Antibody Fv design against Fumarase D from Budviciaceae

Target sequence: MASAKEAIQQIIGEMVVKLCDKNLPIDRQSIIEKLLRVISKEAEGSERSRIATMALESLNRAEAKV

Starting Fv, with heavy (HC) and light (LC) chains each numbered sequentially: VH: QVQLQESGPGLVKPSETLSLTCTVSGGSINMLYLYWGWIRQPPGKGLEWIGSIYYRGSANYNPSLKSRVTISVDTSKNQFSLKMNSMTAADTAVYYCARELSMRVSDYSPHTMRNIDYWGQGTLVTVSS VL: QSALTQPPSVSGAPGQRVAISCTGSSALIGADSAVHWYQQLPRTAPKLLIYGNTERRSGVPDRFSGSQSGTSASLVITGLQPEDEADYFCQSFDNSSGRVVFGTGTKVTVL

Co-folded model of the target and the binder:
């Protein structure tokens, strides 16, 4: 079974491929936007929705202040 | 999995203040592009949006309710709350908390849509003399 | 104040087609906005069926479809089933005011 880290890496990679296929910019913002679309699409409580949410949280986490 | 749960009193006396809290579990409230909303539904009637708040504290309210509503967020407890003053019998309703997703209408669109992907189970609040 | 108007009720026999309209201002329904649809089964919270005018949420049967044209959106249920008996709400977002706006709601009755 893939670990949570591996699952997060995989779905982020999927979002990057989608952005490439559409010739859209690849950055934190655009990846978050694609993850939000996955979360809107997937049924409540589905495995894919859980993974997309974990990926969103990983990208969306507040940064420590310098 | 993300879950939202309303808590607070089910009975409020006329003229008193309703105070409800929504506890978010399975996900963080401290998130970009997520909004946290309160929606109510009188028995047998439609849905009325009360207001929404962003985790940094900015809120928007239904103009018809704005004078007596305050929504607040406590990111340390992963909660957001509703206070509604001067309750009357017309305010008897099921109150829902909700998670709202803010995203572009389409790729490269400058326009935003907002849909609700998770709802709390709702809590009935009765205003009784 | 902007509003989204739906018929109060529609009905159909099992296997039939029903359609629910949602009409509003160009600020709420048009090229620069999107309509979402929610199903509310008796004594339950609403749940998202269709987002972005046309996109079915995963697990929603393909007999549910959404569309938008002009200042009108529509939810169509084909092959009506007894479990489709519920209230249905459209919803949009007014960017100028930051308001979430619900439709008036439609009760679907399966005869």
């Amino acid at each position: 079974m893939a670990s949570a880290k591996e699952a997060i890496q995989q779905i982020i990679g999927e979002m990057v491929v989608k952005l490439c296929d559409k010739n859209l910019p690849i950055d934190r913002q655009s990846i978050i936007e694609k993850l939000l679309r996955v979360i809107s699409k997937e049924a409540e409580g589905s495995e894919r929705s859980r993974i997309a949410t974990m990926a969103l949280e990983s990208l969306n986490r507040a940064e420590a202040k310098v | 999995q993300v879950q939202l749960q309303e808590s607070g009193p089910g009975l409020v006396k006329p003229s008193e203040t309703l105070s409800l809290t929504c506890t978010v579990s399975g996900g963080s409230i401290n998130m970009l592009y997520l909004y946290w909303g309160w929606i109510r539904q009188p028995p047998g009637k439609g849905l009325e949006w009360i207001g929404s708040i962003y985790y940094r504290g900015s809120a928007n309210y239904n103009p018809s309710l704005k004078s007596r509503v305050t929504i607040s967020v406590d990111t340390s407890k992963n909660q957001f709350s509703l206070k509604m003053n001067s309750m009357t019998a017309a305010d008897t309703a099921v109150y829902y908390c909700a998670r709202e997703l803010s995203m572009r209408v389409s790729d490269y669109s400058p326009h935003t849509m907002r849909n609700i992907d998770y709802w709390g189970q709702g809590t009935l609040v009765t205003v009784s003399s | 104040q902007s509003a989204l108007t739906q018929p109060p009720s529609v009905s159909g026999a099992p296997g039939q087609r029903v359609a629910i309209s949602c009409t509003g201002s160009s600020a709420l329904i048009g090229a620069d906005s999107a309509v979402h649809w929610y199903q509310q089964l008796p004594r339950t919270a609403p749940k998202l069926l269709i987002y972005g005018n046309t996109e079915r949420r995963s697990g929603v049967p393909d007999r549910f479809s959404g569309s938008q044209s002009g200042t009108s959106a529509s939810l169509v249920i084909t092959g009506l089933q007894p479990e489709d008996e519920a209230d249905y709400f459209c919803q949009s977002f007014d960017n100028s005011s930051g308001r979430v706006v619900f439709g008036t709601g439609t009760k679907v009755t399966v005869l």

All structures and binding effects here were computed, not measured, and experiments might show something different.

Trial 1. HC Asn30Phe and HC Tyr33Ile were tested on the starting design, the first reference. Asn30 only grazed target Asn60, while Tyr33 hydrogen-bonded to target Gln29 and packed against Gln29, Ile32 and Leu36. The result was a large predicted loss, with no reliable model of the complex. Isoleucine lacks tyrosine's reach and hydroxyl, which may have mattered, though the new phenylalanine could also have contributed.

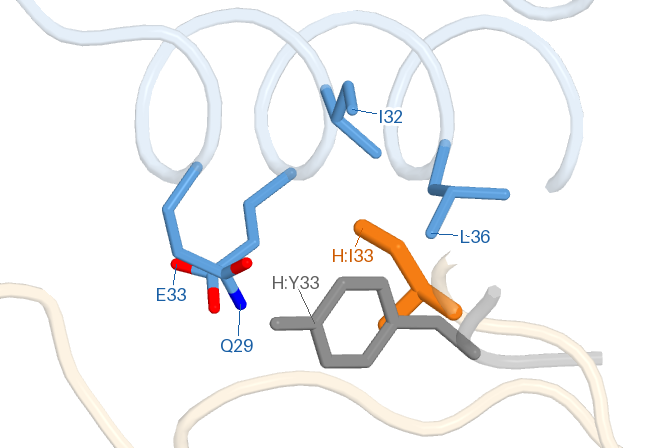
HC Tyr33Ile near target Gln29, Ile32, Glu33 and Leu36, with the old side chain gray, the new one orange and target residues blue. These views use one predicted model apiece and draw its polar contacts as dashes; only those that persist from model to model count as bonds in the text.

Trial 2. HC Gly26Arg changed a residue at the edge of target Glu57, and HC Tyr108Lys replaced a ring resting on target Leu24. Predicted binding was essentially unchanged, and the reference stayed. Arg26 found no stable partner, while Lys108 still lay against Leu24, suggesting that a long aliphatic stem could stand in for the ring.

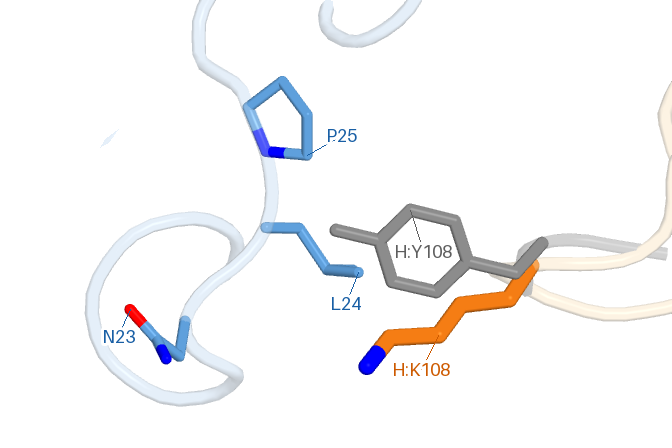
HC Tyr108Lys beside target Asn23, Leu24 and Pro25.

Trial 3. HC Tyr108Arg was paired with LC Tyr51Arg. The HC tyrosine covered target Leu24, and the LC tyrosine, a framework residue, packed against target Ser40 and Lys41. The pair was predicted to be very harmful, and no dependable pose emerged. Arginine at LC 51 would put positive charge beside target Lys41, a plausible but unisolated cause.

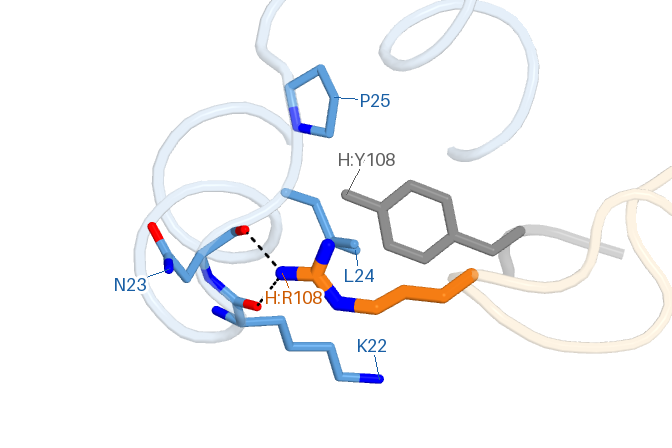
HC Tyr108Arg with target Lys22, Asn23, Leu24 and Pro25.

Trial 4. HC Met31Leu and HC Met103Leu replaced methionines in CDR-H1 and CDR-H3. Met31 packed against target Leu56, Glu57 and Asn60, and Met103 against target Leu36 and Arg37. The swaps were predicted to be harmless but no improvement, and were not kept. The leucines retained these contacts except Leu56, so a similarly sized hydrophobic side chain seemed adequate at both sites.

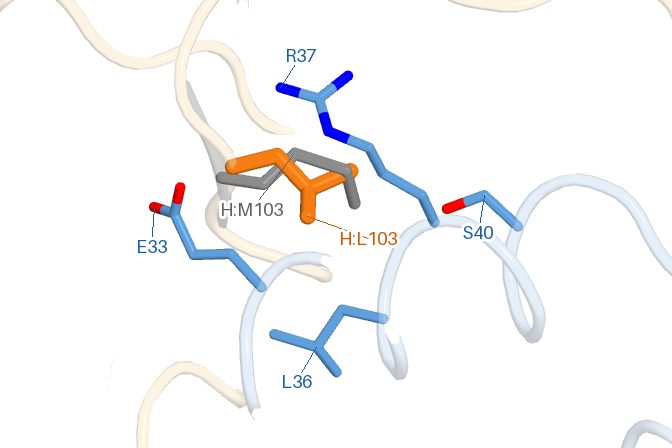
HC Met103Leu among target Glu33, Leu36, Arg37 and Ser40.

Trial 5. HC Leu101Thr and HC Ser102Gly altered adjacent CDR-H3 residues. Leu101 sat against target Ile39 and Ser40, and Ser102 just brushed target Leu36. Predicted binding was sharply reduced, and the complex could not be modelled with confidence. Threonine offers less nonpolar surface, and glycine may have loosened the loop.

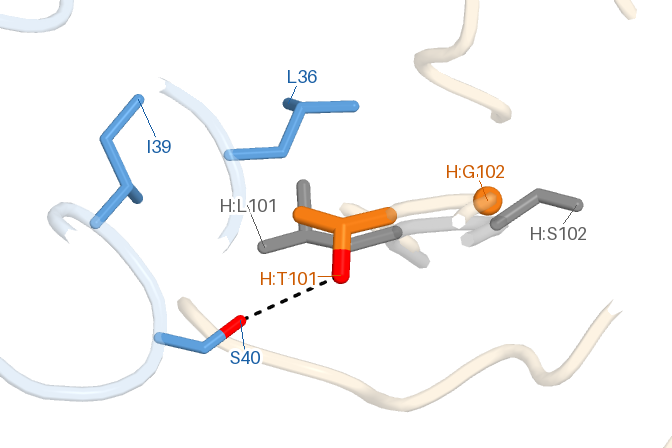
HC Leu101Thr and HC Ser102Gly near target Leu36, Ile39 and Ser40.

Trial 6. HC Met31Tyr and HC Met103Arg revisited the methionines lying against target Leu56, Glu57 and Asn60 and against target Leu36 and Arg37, respectively. A large predicted loss followed, with no trustworthy pose. Unlike the leucines of trial 4, tyrosine may have been too bulky, or arginine may have been repelled by target Arg37.

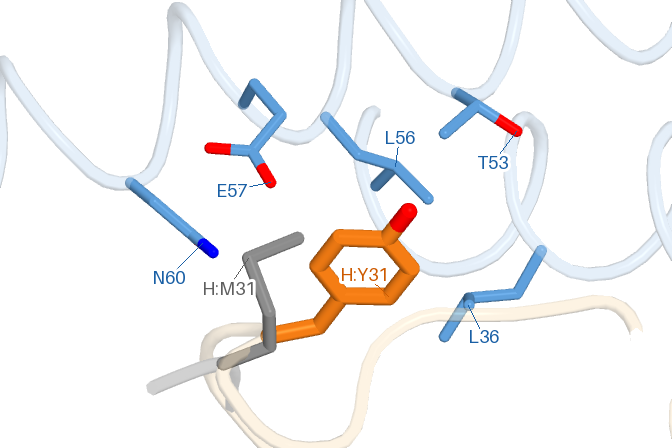
HC Met31Tyr with target Leu36, Thr53, Leu56, Glu57 and Asn60.

Trial 7. HC Met31Leu, HC Leu32Asp and HC Asp107Pro came together. Met31 touched target Leu56, Glu57 and Asn60, and Leu32 packed on Asn60 and hydrogen-bonded to it through its own backbone. Asp107 formed salt bridges with target Lys22 and Lys34 and touched Leu24. Predicted binding was improved, and this variant became the reference. Asp32 kept the backbone bond and gained a salt bridge with target Arg28, despite lying near the like-charged Glu63. Pro107 gave up the lysine bridges but stayed on Leu24, and Leu31 retained Glu57 and Asn60. Since Met31Leu had appeared neutral in trial 4, the new charge pair or a stiffer CDR-H3 seemed the likelier explanation.

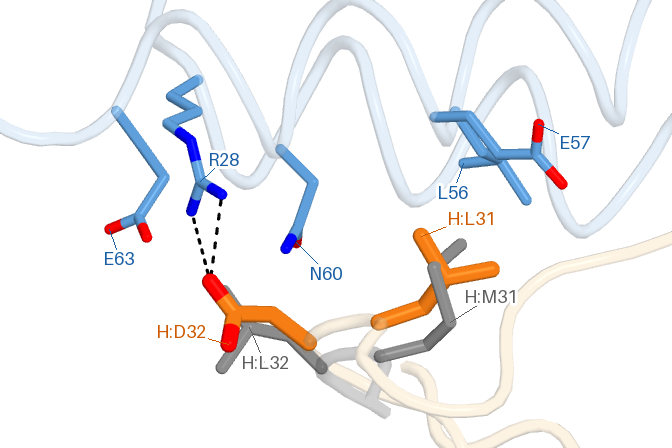
HC Met31Leu and HC Leu32Asp with target Arg28, Leu56, Glu57, Asn60 and Glu63.

Trial 8. HC His111Arg and HC Asn115Leu both lay in CDR-H3, where His111 had no lasting target contact and Asn115 hydrogen-bonded to target Ser40. The pair gave a predicted gain and was carried into the reference. Arg111 made no stable contact either, and Leu115 only skimmed Ser40, so the contacts did not explain the gain.

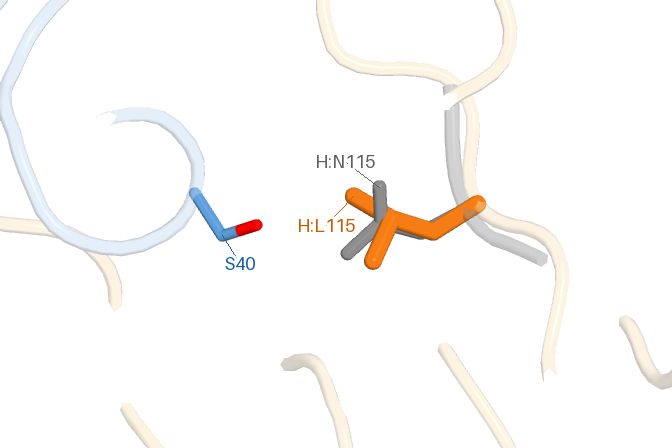
HC Asn115Leu next to target Ser40.

Trial 9. HC Leu31Gln, HC Tyr33Glu and HC Asp117Gly were combined. Leu31 packed against target Glu57 and Asn60, Tyr33 packed against target Gln29 and Ile32, and Asp117 marginally touched target Ile39 and Glu44. Predicted binding was greatly reduced, and the model settled on no reliable pose. As in trial 1, the ring at HC 33 was gone, and a charge facing nonpolar Ile32 was probably costly, although the other mutations may have shared the blame.

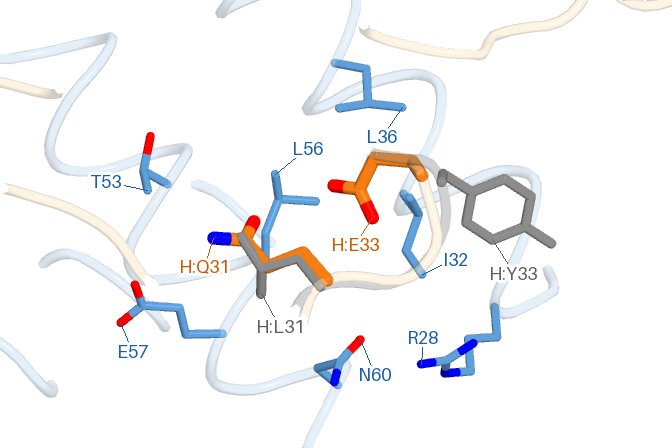
HC Tyr33Glu and HC Leu31Gln, laid onto the earlier design's pose, with target Arg28, Ile32, Leu36, Thr53, Leu56, Glu57 and Asn60.

Trial 10. HC Leu101Phe, HC Tyr108Arg and HC Asp117Ser changed CDR-H3. Leu101 packed against target Ile39, Tyr108 against target Leu24 and Pro25, and Asp117 grazed target Ile39 and Glu44. The set was predicted to be helpful and became the reference. Phe101 spanned target Leu36 and Ile39, and Arg108 hydrogen-bonded to the backbone of target Asn23 while staying on Leu24. Ser117 still grazed Glu44, now without a like charge. Any of these could have helped. The tolerance of Arg108 here pointed to LC Tyr51Arg as the likelier problem in trial 3.

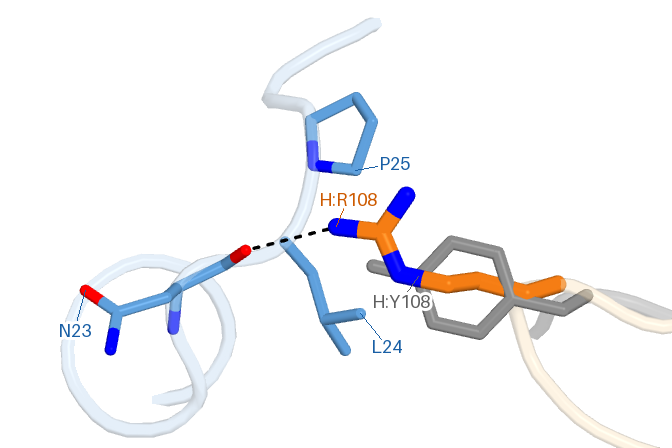
HC Tyr108Arg beside target Asn23, Leu24 and Pro25.

Trial 11. HC Asp32Ser, HC Arg104Lys and HC Val105Ala were tried next. Asp32 paired with target Arg28 and bonded to Asn60. Arg104 packed on target Gln29 and Glu33, hydrogen-bonded to Ser30 and formed a salt bridge with Glu33, while its backbone bonded to Glu33 and Arg37. The Val105 backbone also bonded to Arg37. The predicted loss was large. These backbone bonds survived, but Ser32 lost target Arg28, and Lys104 lost Gln29, Ser30 and the Glu33 salt bridge. The missing charge pairs were the likely cost.

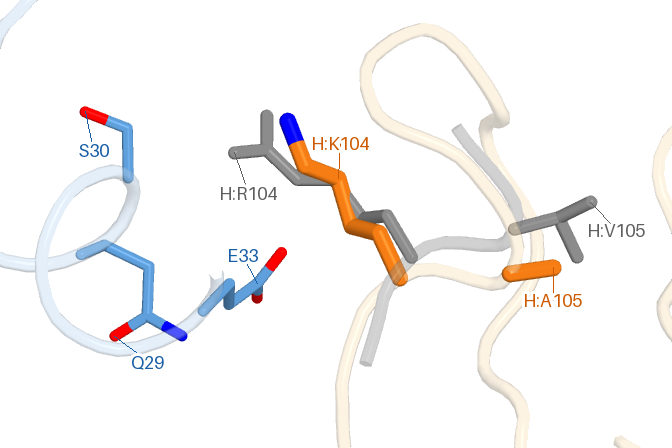
HC Arg104Lys and HC Val105Ala with target Gln29, Ser30 and Glu33.

Trial 12. HC Phe101Leu and HC Arg104Lys replaced the ring on target Leu36 and Ile39 and the arginine engaging target Gln29, Ser30, Glu33 and Arg37. Predicted binding was strongly reduced. Leu101 touched Ile39 and Ser40 but not Leu36, and Lys104 again lacked the side-chain bonds. Positive charge alone seemed unable to replace arginine's branched guanidinium group, though the smaller residue at HC 101 may have contributed.

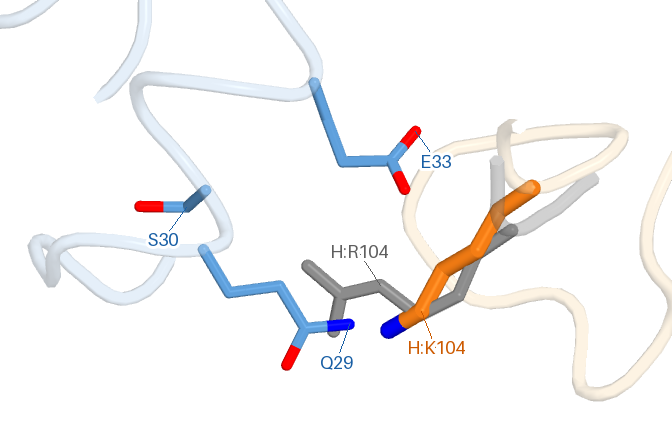
HC Arg104Lys near target Gln29, Ser30 and Glu33.

Trial 13. HC Ser28Asp and HC Arg104Leu were combined with LC Tyr51Met. The Ser28 backbone bonded to target Glu57, Arg104 held its network around target Glu33, and Tyr51 lay on target Ser40 and Lys41. The combination was predicted to be very harmful. Asp28 lost its bond and brought negative charge near Glu57. Leu104 kept only packing and a backbone bond with Glu33, and Met51 traded Lys41 for Arg37. Repulsion and lost polar contacts probably both counted.

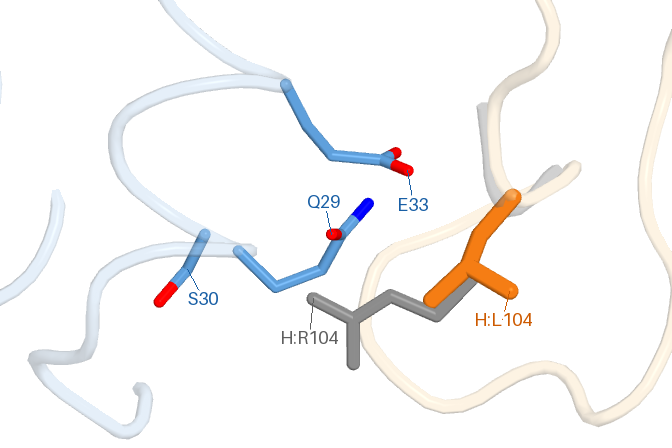
HC Arg104Leu with target Gln29, Ser30 and Glu33.

Trial 14. HC Leu31Asp, HC Asp32Glu and LC Tyr51Leu replaced residues touching target Glu57 and Asn60, Arg28 and Asn60, and Ser40 and Lys41, respectively. The outcome was a predicted loss. Asp31 exchanged its packing for a hydrogen bond to Asn60, and Leu51 rested on target Arg37 and Lys41. Glu32 kept the Arg28 salt bridge but lost the Asn60 backbone bond and lay near target Glu63. This may have been too much negative charge for a helix carrying Glu57 and Glu63.

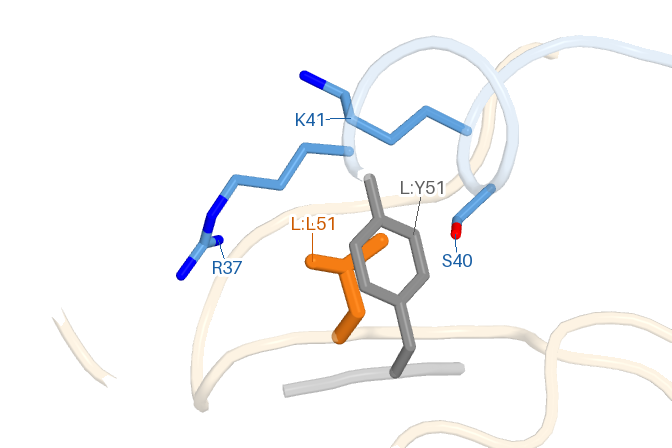
LC Tyr51Leu among target Arg37, Ser40 and Lys41.

Trial 15. HC Asp32Glu recurred with HC Leu34Asn and HC Ser117Thr. Asp32 engaged target Arg28 and Asn60, while Leu34 and Ser117 only brushed target Leu36 and Glu44, respectively. Predicted binding was reduced. Asn34 remained marginal, and Thr117 packed on target Ser40. Glu32 reached target Arg28 and Ile32, but again lost the Asn60 bond and sat near Glu63, suggesting that the shorter aspartate fitted better.

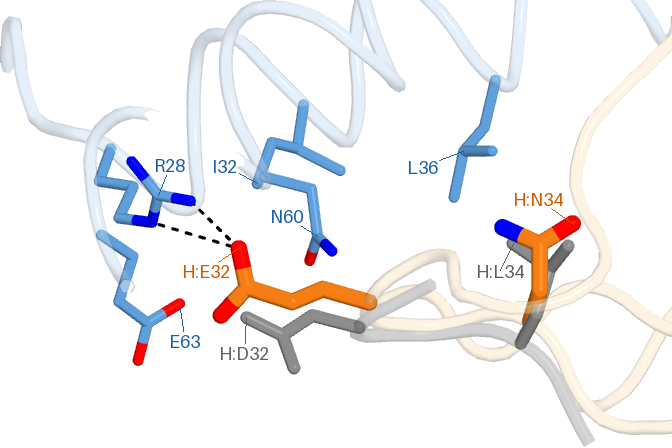
HC Asp32Glu and HC Leu34Asn with target Arg28, Ile32, Leu36, Asn60 and Glu63.

Trial 16. HC Arg104Tyr, HC Tyr118Asn and LC Ser58Trp were made together. Arg104 bonded to target Ser30, Glu33 and Arg37, and Tyr118 packed on target Glu44. Ser58 touched target Glu42 and shared a backbone hydrogen bond with Lys41. A large predicted loss resulted. Tyr104 hydrogen-bonded to target Gln29 but lost the Ser30 bond and Glu33 salt bridge. Asn118 bonded to Glu44, and Trp58 added packing on target Ala43. These new contacts apparently could not make up for the arginine.

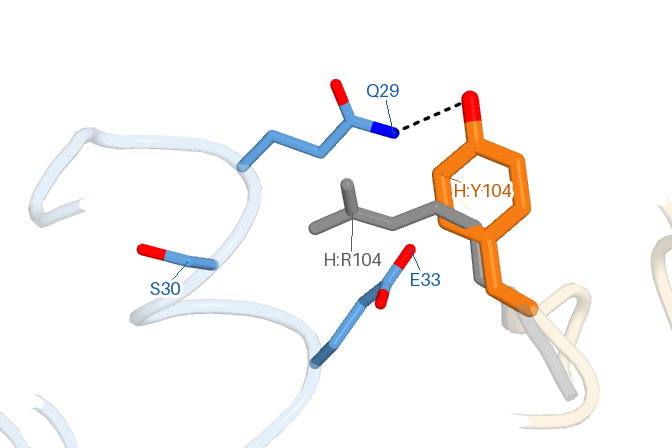
HC Arg104Tyr beside target Gln29, Ser30 and Glu33.

Trial 17. HC Asn30Tyr, HC Phe101Leu and HC Leu115Gly were combined. Asn30 and Leu115 lightly touched target Asn60 and Ser40, respectively, and Phe101 covered target Leu36 and Ile39. Predicted binding was much reduced. Tyr30 gained a backbone bond to Asn60, Leu101 touched Leu36, Ile39 and Ser40, and Gly115 had no stable contact. Elsewhere, HC Arg104 lost its bond to target Arg37 and HC Arg108 its bond to target Asn23, hinting that CDR-H3 had shifted.

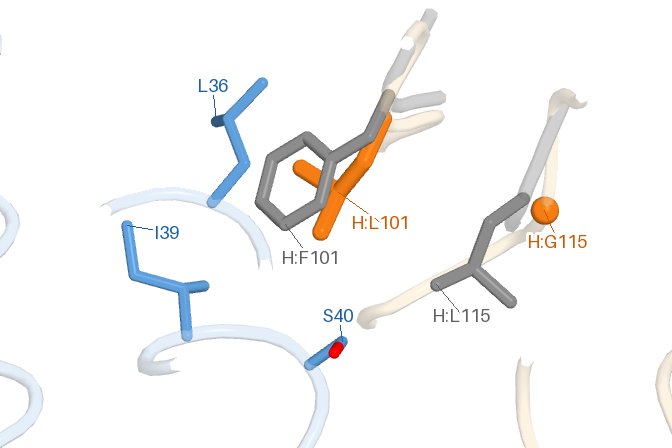
HC Phe101Leu and HC Leu115Gly near target Leu36, Ile39 and Ser40.

The best design was the reference from trial 10, with a confidently modelled interface and a large predicted gain over the start. It carried HC Met31Leu, Leu32Asp, Leu101Phe, Asp107Pro, Tyr108Arg, His111Arg, Asn115Leu and Asp117Ser.

Final sequence: VH: QVQLQESGPGLVKPSETLSLTCTVSGGSINLDYLYWGWIRQPPGKGLEWIGSIYYRGSANYNPSLKSRVTISVDTSKNQFSLKMNSMTAADTAVYYCAREFSMRVSPRSPRTMRLISYWGQGTLVTVSS VL: QSALTQPPSVSGAPGQRVAISCTGSSALIGADSAVHWYQQLPRTAPKLLIYGNTERRSGVPDRFSGSQSGTSASLVITGLQPEDEADYFCQSFDNSSGRVVFGTGTKVTVL

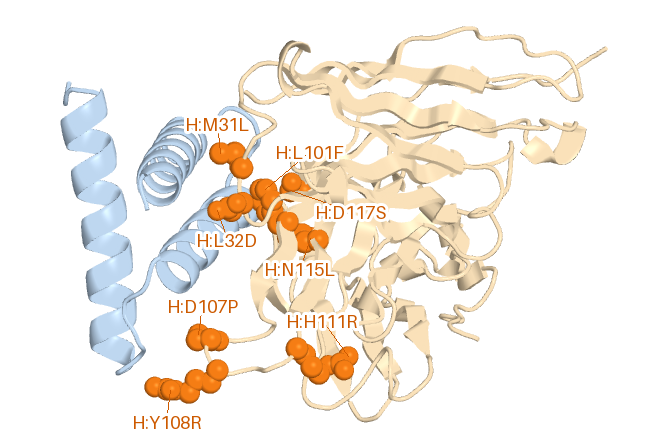
The final complex, with the target pale blue, the binder pale orange and side chains that differ from the start as orange spheres.

Although mutations always came in groups, the predictions favored a consistent pattern. Along the target helix from Arg28 to Ser40, they favored a short acid at HC 32 facing Arg28, tyrosine at HC 33 on Gln29 and Ile32, and arginine at HC 104 engaging Ser30 and Glu33. Target Leu36 and Ile39 suited a large hydrophobe at HC 101, with methionine or leucine nearby at HC 103. Leucine or methionine also served at HC 31, against target Glu57 and Asn60. The target loop at Asn23 and Leu24 accepted proline at HC 107 and a long side chain at HC 108, where arginine added a hydrogen bond. Target Lys41 was held by LC Tyr51, the acidic LC Glu55 and backbone bonds from CDR-L2.

The predictions disfavored every variant that replaced HC Tyr33, HC Arg104 or LC Tyr51, even with lysine at HC 104. They also argued against lengthening HC Asp32, shrinking HC 101, putting glycine in CDR-H3, adding acid near target Glu57, and placing arginine at HC 103 or LC 51, beside target Arg37 and Lys41.